# Mutating a minibinder against a DUF3850 domain-containing protein

The target was a DUF3850 domain-containing protein from Tunavirinae.

Target sequence: MKRKQHDLKIEPVHFFGVQMGGKKAEFRLNDRDFQEGDVLRLREWHYGDYTGREVSVLITDVTDVTKYINRANADTHNGNNFVMLSFNILPGTLCNKVYV

Starting binder sequence: SKKEKREMRRIFQRIMNAIDKAIAFLNNGVSVDSDIKFTAEQRKEIGKELQYIYLSALDAVRGDLKKLIALEKELKALFAKYGLDYDKYAAEN

Modelled complex:
Amino acid sequence: MKRKQHDLKIEPVHFFGVQMGGKKAEFRLNDRDFQEGDVLRLREWHYGDYTGREVSVLITDVTDVTKYINRANADTHNGNNFVMLSFNILPGTLCNKVYV
Amino acid sequence: SKKEKREMRRIFQRIMNAIDKAIAFLNNGVSVDSDIKFTAEQRKEIGKELQYIYLSALDAVRGDLKKLIALEKELKALFAKYGLDYDKYAAEN
């Protein structure tokens, strides 16, 4: 199986956390079958628009966390599981150009 | 106005350049022009201030030129407090 790249929106506060190196995981609905070895292209999203900033991370672990999610919320997602995606930043992928 | 949007974009890019380079320095010791070393507490404090300025600048660049100017002044003061040369960090490569 070819490893995939997934484009994901990320809020600025969390983008900053990834950039600072303290944020190494993302909580997501597994609607894209995330796998260890996949790349997340994190695109900063603010007020309904992409800012232009982005950074890529490599998924190093996928943990199913569905059993910790409120049943009503979990049942409304077409049977998709919820995952915690652990990752490391991919060096040299930070783009800080902001379209204003 | 067109001029105001261009000026806001220019100031915002300087702020972002400075923040990005400061983060790289804090994380890896890669310095534009400094041998300064920070304690763990200083790194945490600087990170919090950078986050505040970053998030505020993202809001202000949508239409508040005066706020952007004030935020750049705050960032300059933060750099001066920790012995960093803001203009070197803010400059485009």

All structures and binding outcomes described here were predicted by computation, and none was measured in an assay.

## 1. K37E

Binder residue K37 sat in a loop and made no lasting contact with the target. The K37E mutant and the starting design were predicted to bind about equally well. Glutamate did not engage the target either, which probably explains why reversing the charge mattered so little. The starting design was retained.

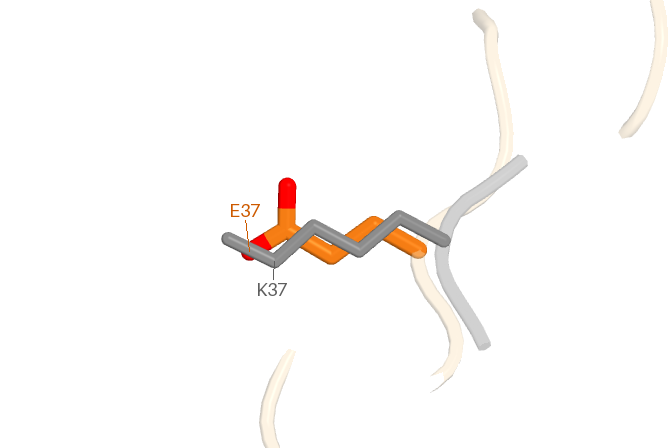
K37E, with the old side chain in gray and the new in orange; target residues, blue in other close-ups, are too distant to appear. Only one of the repeated predictions is pictured each time, with dashes for its possible hydrogen bonds; the description keeps to bonds found in a majority of the models.

## 2. E74A

E74, in the binder's third helix, had no stable partner on the target. The computed effect of E74A was favorable, and this mutant became the best design so far. Alanine also stayed out of the interface. Elsewhere, binder D20 shifted its packing from target N96 to L94, and binder M16 left target R53. Alanine's preference for helices may have helped, but the contacts offered no clear explanation.

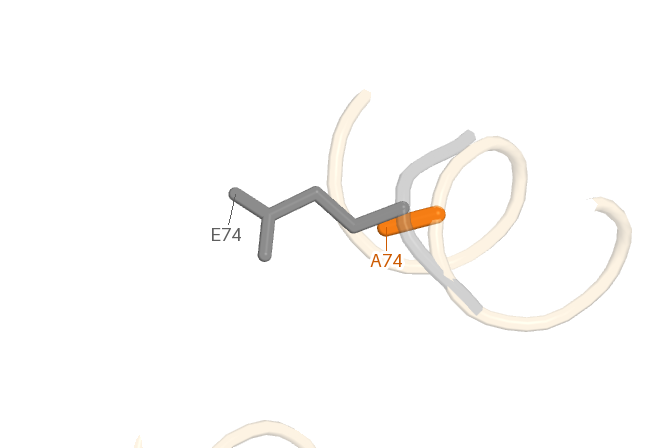
E74A, with no target residue near enough to draw.

## 3. N17R/L55S/D59A

In helix 1, binder N17 grazed target N96. In helix 2, L55 rested against target P12 and V13, and D59 hydrogen-bonded to target H46. With N17R/L55S/D59A, the binder was expected to bind far less strongly than the best design so far. R17 still grazed target N96, but S55 lost its packing and A59 only brushed target H46. Either loss could have contributed, and the mutations were discarded together.

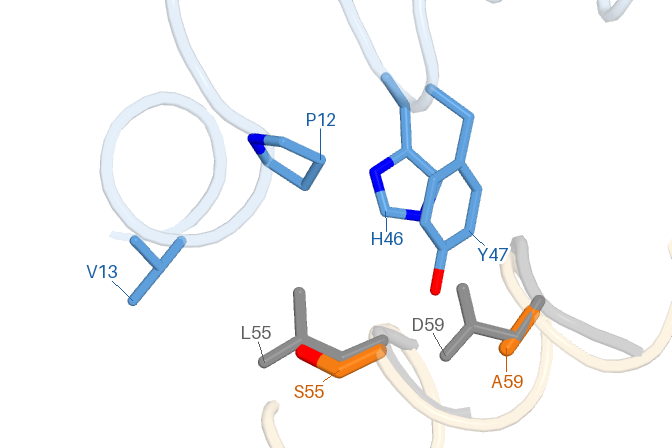
L55S and D59A beside target P12, V13, H46 and Y47.

## 4. Q51R

Binder Q51, in helix 2, lay against target F16. The model indicated that Q51R weakened the interface, so glutamine stayed. Arginine still reached that ring, but packing was lost between binder D20 and target L94, and between binder L58 and target T51, while D20 settled against target N96. A longer, charged side chain may have suited this nonpolar patch less well.

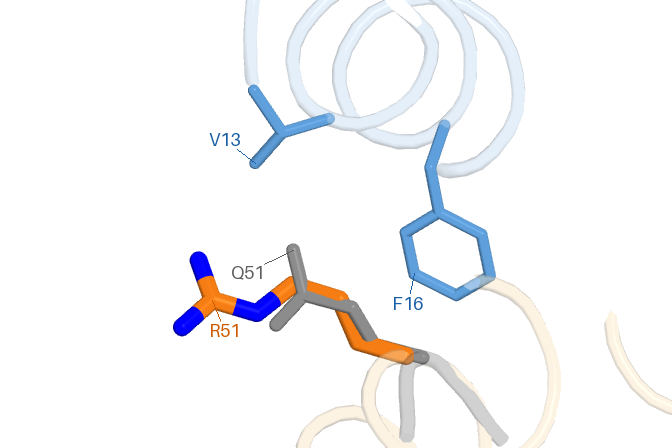
Q51R near target V13 and F16.

## 5. L50F

The neighboring binder residue, L50, also leaned on target F16. Compared with the best design so far, the L50F mutant was predicted to bind much more weakly and was dropped. F50 hardly reached target F16, binder I19 came into contact with that ring, and binder L55 lost target V13. These shifts suggested that the site could not accommodate a rigid, bulkier side chain without rearranging, even though it remained hydrophobic.

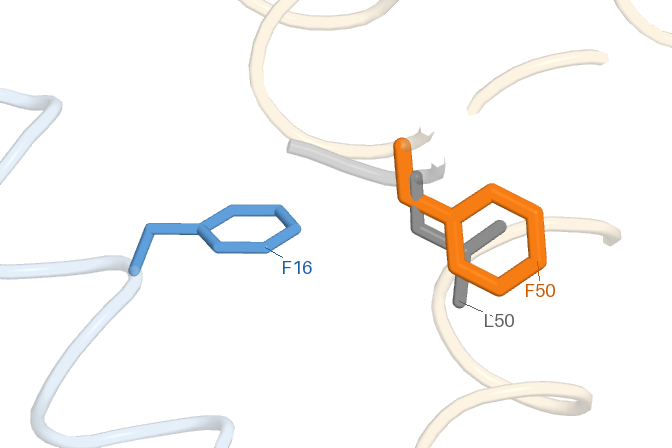
L50F next to target F16.

## 6. I23T/G47Y/Q51E

Binder I23, in helix 1, nestled among target F16, Q19 and M20. In helix 2, G47 lightly touched target F16 and M20, and Q51 lay on target F16. I23T/G47Y/Q51E was computed to be highly unfavorable and was not kept. The binder's new tyrosine met target M20 and E51 stayed on target F16, but T23 retained only F16. Reduced nonpolar coverage at position 23 was one plausible cause, although no mutation was isolated.

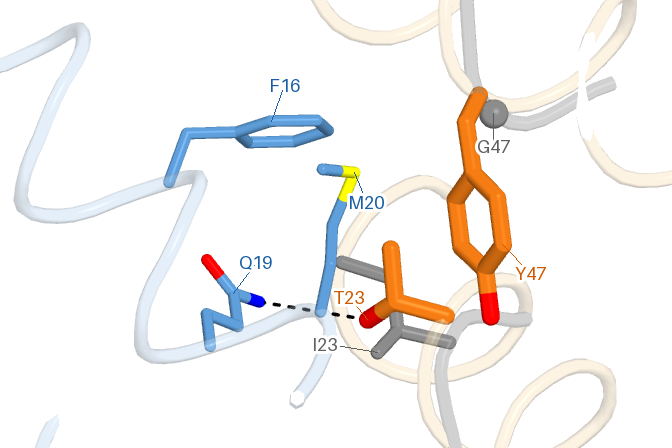
I23T and G47Y with target F16, Q19 and M20.

## 7. R62Y

Binder R62, in helix 2, lay against target Y47. With R62Y, predicted binding was far weaker, so arginine was retained. Tyrosine kept the packing, and hydrogen bonds even appeared from binder D59 to target Y47 and from the binder's M16 backbone to target N96, although binder L58 lost target T51. These changes did not explain so large a penalty.

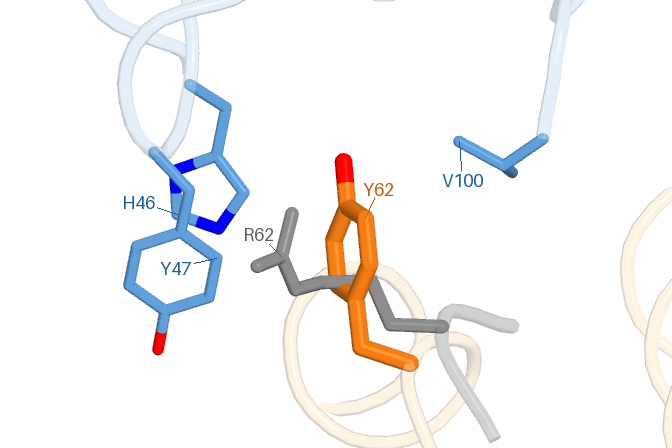
R62Y near target H46, Y47 and V100.

## 8. F12V

In helix 1, binder F12 contacted target V98. According to the model, F12V strengthened the interface, and it joined E74A in the best design so far. Valine preserved the contact, binder M16 also reached target V98, and binder Q13 gained hydrogen bonds to the target backbone at N96 and V98. The smaller side chain probably let the target's C-terminal segment lie closer to the helix, outweighing lost packing at target L94 and T51.

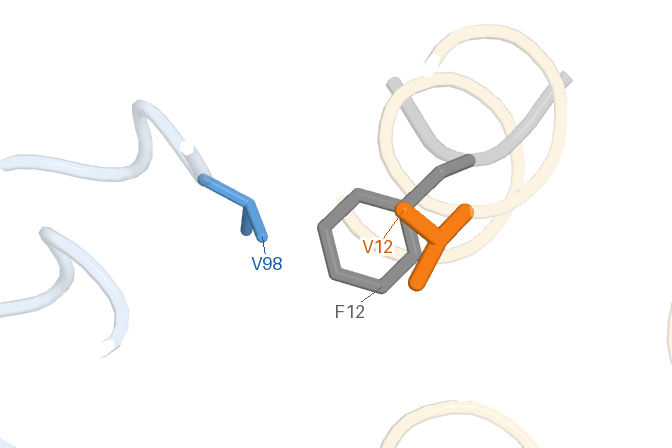
F12V beside target V98.

## 9. I23E

Binder I23 spanned target F16, Q19 and M20. Against the best design so far, the I23E mutant had weaker predicted binding and was set aside. Glutamate kept only the contact with target M20. Its carboxylate, which prefers water or polar partners, was presumably a poor substitute for a branched hydrocarbon on this largely nonpolar surface.

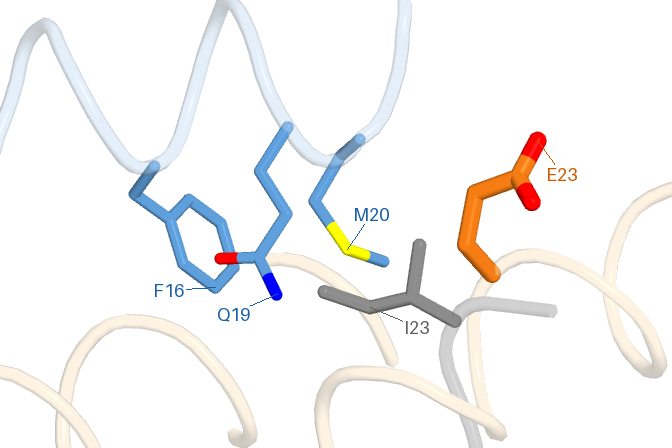
I23E facing target F16, Q19 and M20.

## 10. M16Y/R62F/E92K

Binder M16, in helix 1, touched target V98 and hydrogen-bonded through its backbone to target N96. Binder R62 rested on target Y47, while the binder's loop residue E92 had no regular partner. The predicted effect of M16Y/R62F/E92K was strongly unfavorable, and the mutant was rejected.

Y16 contacted target R53 and V98 but lost the backbone hydrogen bond. F62 stayed on target Y47, and K92 remained free. The result echoed R62Y, so an aromatic ring at position 62 may have contributed, and M16Y could not be blamed alone.

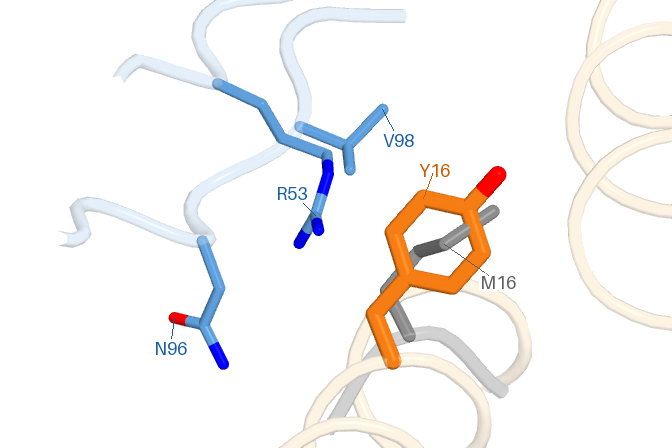
M16Y among target R53, N96 and V98.

## 11. M16D

Binder M16, with its contacts to target N96 and V98, was next replaced by aspartate. In the model, M16D greatly weakened the interface, so methionine stayed. Aspartate formed a salt bridge with target R53 and touched target N96 and V98. The salt bridge may not have repaid the cost of stripping water from a carboxylate and placing it one helical turn from the binder's acidic D20.

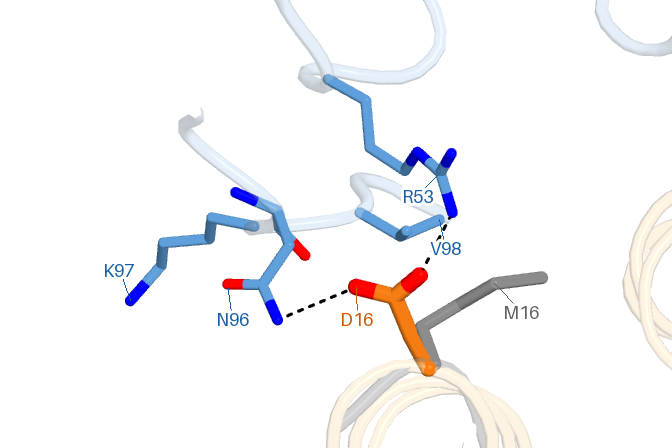
M16D with target R53, N96, K97 and V98.

## 12. I23H

This mutation put histidine where binder I23 met target F16, Q19 and M20. The model indicated that I23H weakened the interface, and it was not adopted. Histidine held target Q19 and M20 but, like glutamate, lost F16. Every polar replacement tried here, including threonine, covered only part of the patch, suggesting that isoleucine's shape and hydrophobicity both mattered.

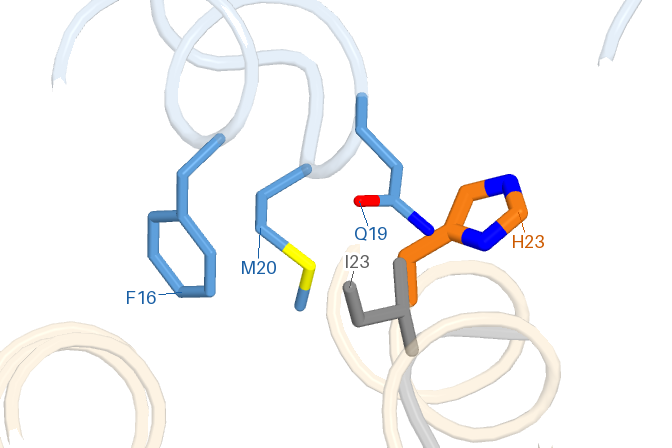
I23H against target F16, Q19 and M20.

## 13. R9Y

Binder R9, in helix 1, hydrogen-bonded to the backbone of target V100. The R9Y mutant was predicted to bind about as well as the best design so far, which remained unchanged. Tyrosine packed against target V100 instead, while binder D20 gained target L94 and binder M16 lost target V98. The gains and losses apparently balanced.

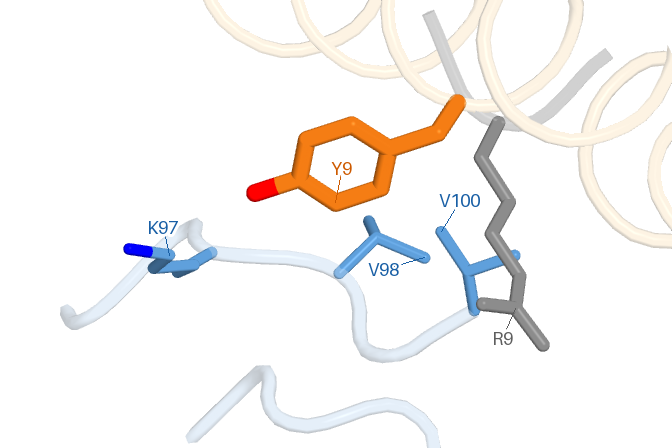
R9Y beside target K97, V98 and V100.

## 14. R9Q/D59E/E92M

Binder R9 hydrogen-bonded to the target backbone at V100, binder D59 to target H46, and binder E92 lay outside the interface. R9Q/D59E/E92M had essentially no computed effect and was not carried forward. Q9 bonded to the backbone of target V98 and V100, E59 to target H46 and Y47, and M92 found no partner. Extra hydrogen bonds may have added little because exposed polar groups already bond to water, though opposing effects could also have canceled.

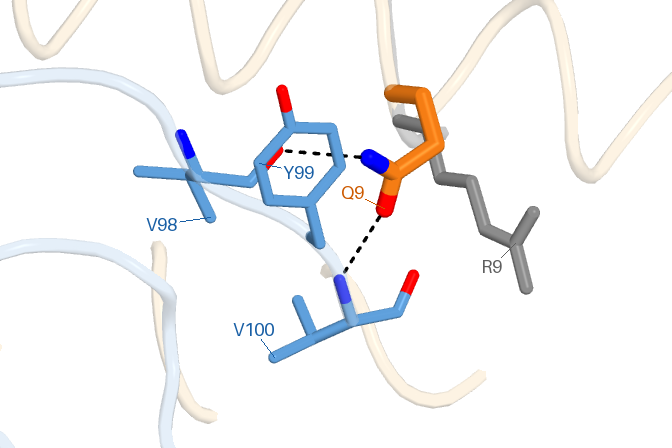
R9Q alongside target V98, Y99 and V100.

## 15. A22L/G29Q/K66S

Binder A22 in helix 1, G29 in a loop and K66 in helix 3 all lacked persistent target contacts. With A22L/G29Q/K66S, the binder was expected to bind more strongly, and it became the best design so far. None of the new side chains engaged the target. Binder D20 moved its packing from target N96 to L94, and binder M16 left target V98. The benefit may have arisen within the binder's own fold, but it could not be assigned to any one mutation.

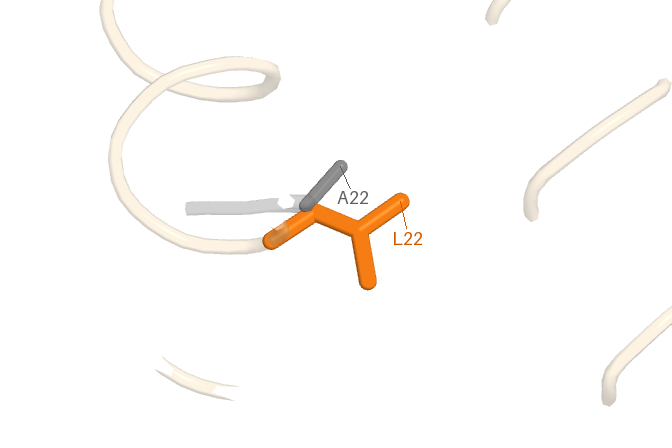
A22L, with no target residue within drawing distance.

## 16. Q51M/Y54L/L58M

Binder Y54, in helix 2, sat against target P12, F16 and R53 and hydrogen-bonded to target E44 and R53. On either side, binder Q51 touched target F16 and binder L58 touched target P12. The model indicated that Q51M/Y54L/L58M severely weakened the interface, and the mutant was discarded. It could not be placed reliably on the target, so its contacts were unknown. Y54L was a reasonable suspect because leucine lacks both the ring and the hydroxyl, but it was never tried alone.

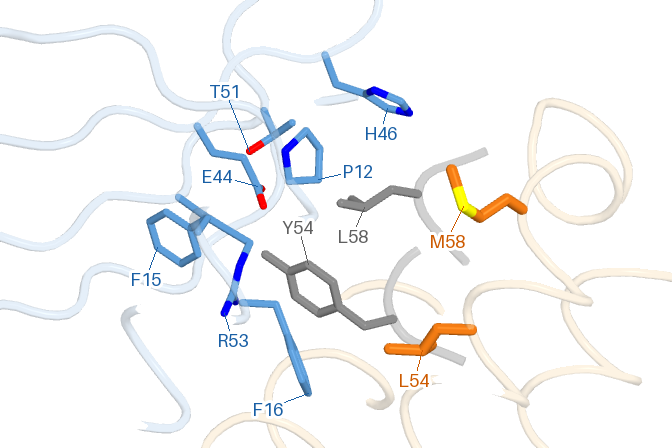
L58M and Y54L, overlaid on the earlier design's pose, near target P12, F16, E44, H46 and R53.

## 17. L55A

Binder L55 covered target P12 and V13. Relative to the best design so far, the L55A mutant was predicted to bind more weakly, so leucine was kept. Alanine lost both partners, as serine had in mutant 3, and no other contacts changed. The position therefore seemed to need a nonpolar side chain long enough to reach the target helix.

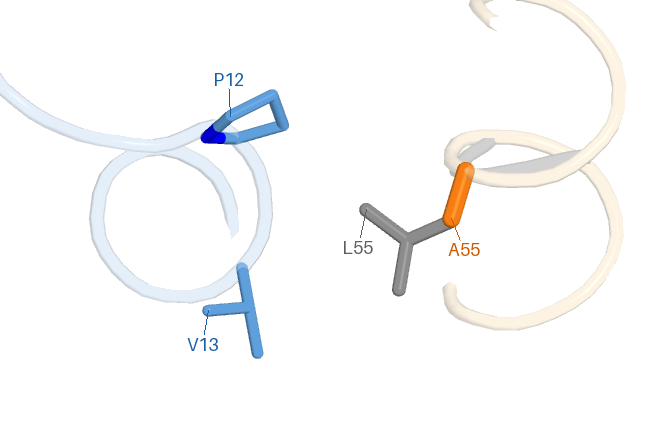
L55A opposite target P12 and V13.

## 18. V12F/L50E/L58K

Binder V12, L50 and L58 contacted target V98, F16 and P12, respectively. V12F/L50E/L58K was computed to be very unfavorable and was rejected. No dependable bound arrangement emerged. The mutant undid the earlier F12V mutation and put charges where leucines had met nonpolar target residues. Each change could plausibly have hurt, but their effects were not separated.

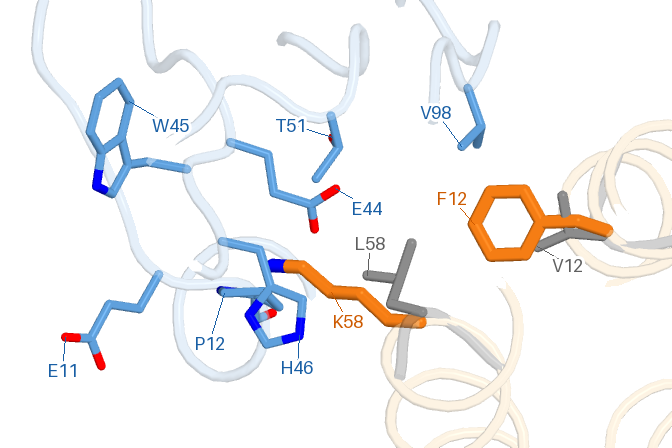
L58K and V12F, overlaid on the earlier design's pose, with target residues including P12, H46, T51 and V98.

## 19. N27Y

Binder N27, in helix 1, hydrogen-bonded to the backbone of target Q19. With N27Y, the binder was expected to bind less strongly, so asparagine stayed. Tyrosine exchanged that bond for packing against target M20, and binder Y54 lost its hydrogen bond to target R53. The short amide probably met the target backbone at a distance that the long aromatic side chain could not match.

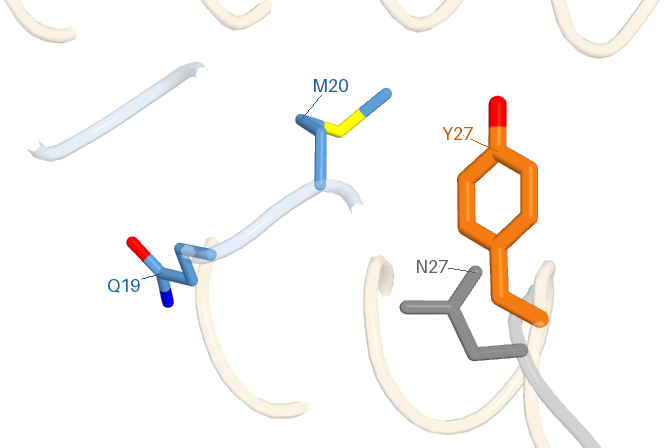
N27Y next to target Q19 and M20.

## What the predictions favored

The best design overall was mutant 15, which carried F12V/A22L/G29Q/K66S/E74A. Its interface was modelled with confidence, and its predicted binding was far better than that of the starting design.

Final binder sequence: SKKEKREMRRIVQRIMNAIDKLIAFLNNQVSVDSDIKFTAEQRKEIGKELQYIYLSALDAVRGDLSKLIALEKALKALFAKYGLDYDKYAAEN

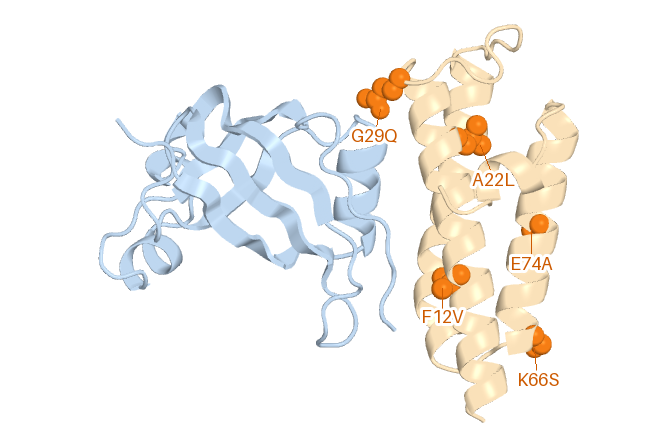
The final complex, with the target in pale blue, the binder in pale orange and the side chains that differ from the start as orange spheres.

The predictions favored a binder that covered target P12, V13, F16 and M20 with well-fitted aliphatic side chains: isoleucine at position 23 and leucine at 50, 55 and 58. Single mutants supported the first three, whereas 58 changed only in combination. Beside them, binder Y54 joined aromatic packing to hydrogen bonds with target E44 and R53, and glutamine was preferred to arginine at 51.

Around this center, the favored binder used D20 to pair with target R53, N27 to bond to the backbone of target Q19, and D59 and R62 to engage the target loop bearing H46 and Y47. Along the target's C-terminal segment, valine was preferred to phenylalanine at binder position 12, with Q13 bonding to the target backbone and methionine retained at 16. Position 9 tolerated tyrosine and, in combination, glutamine. The other gains came from mutations outside the interface.

The changes to avoid, according to the predictions, were polar residues at binder position 23, a short side chain at 55, aspartate at 16 and aromatic replacements at 27, 50 or 62. Preserving the nonpolar fit generally served predicted binding better than adding a hydrogen bond or salt bridge.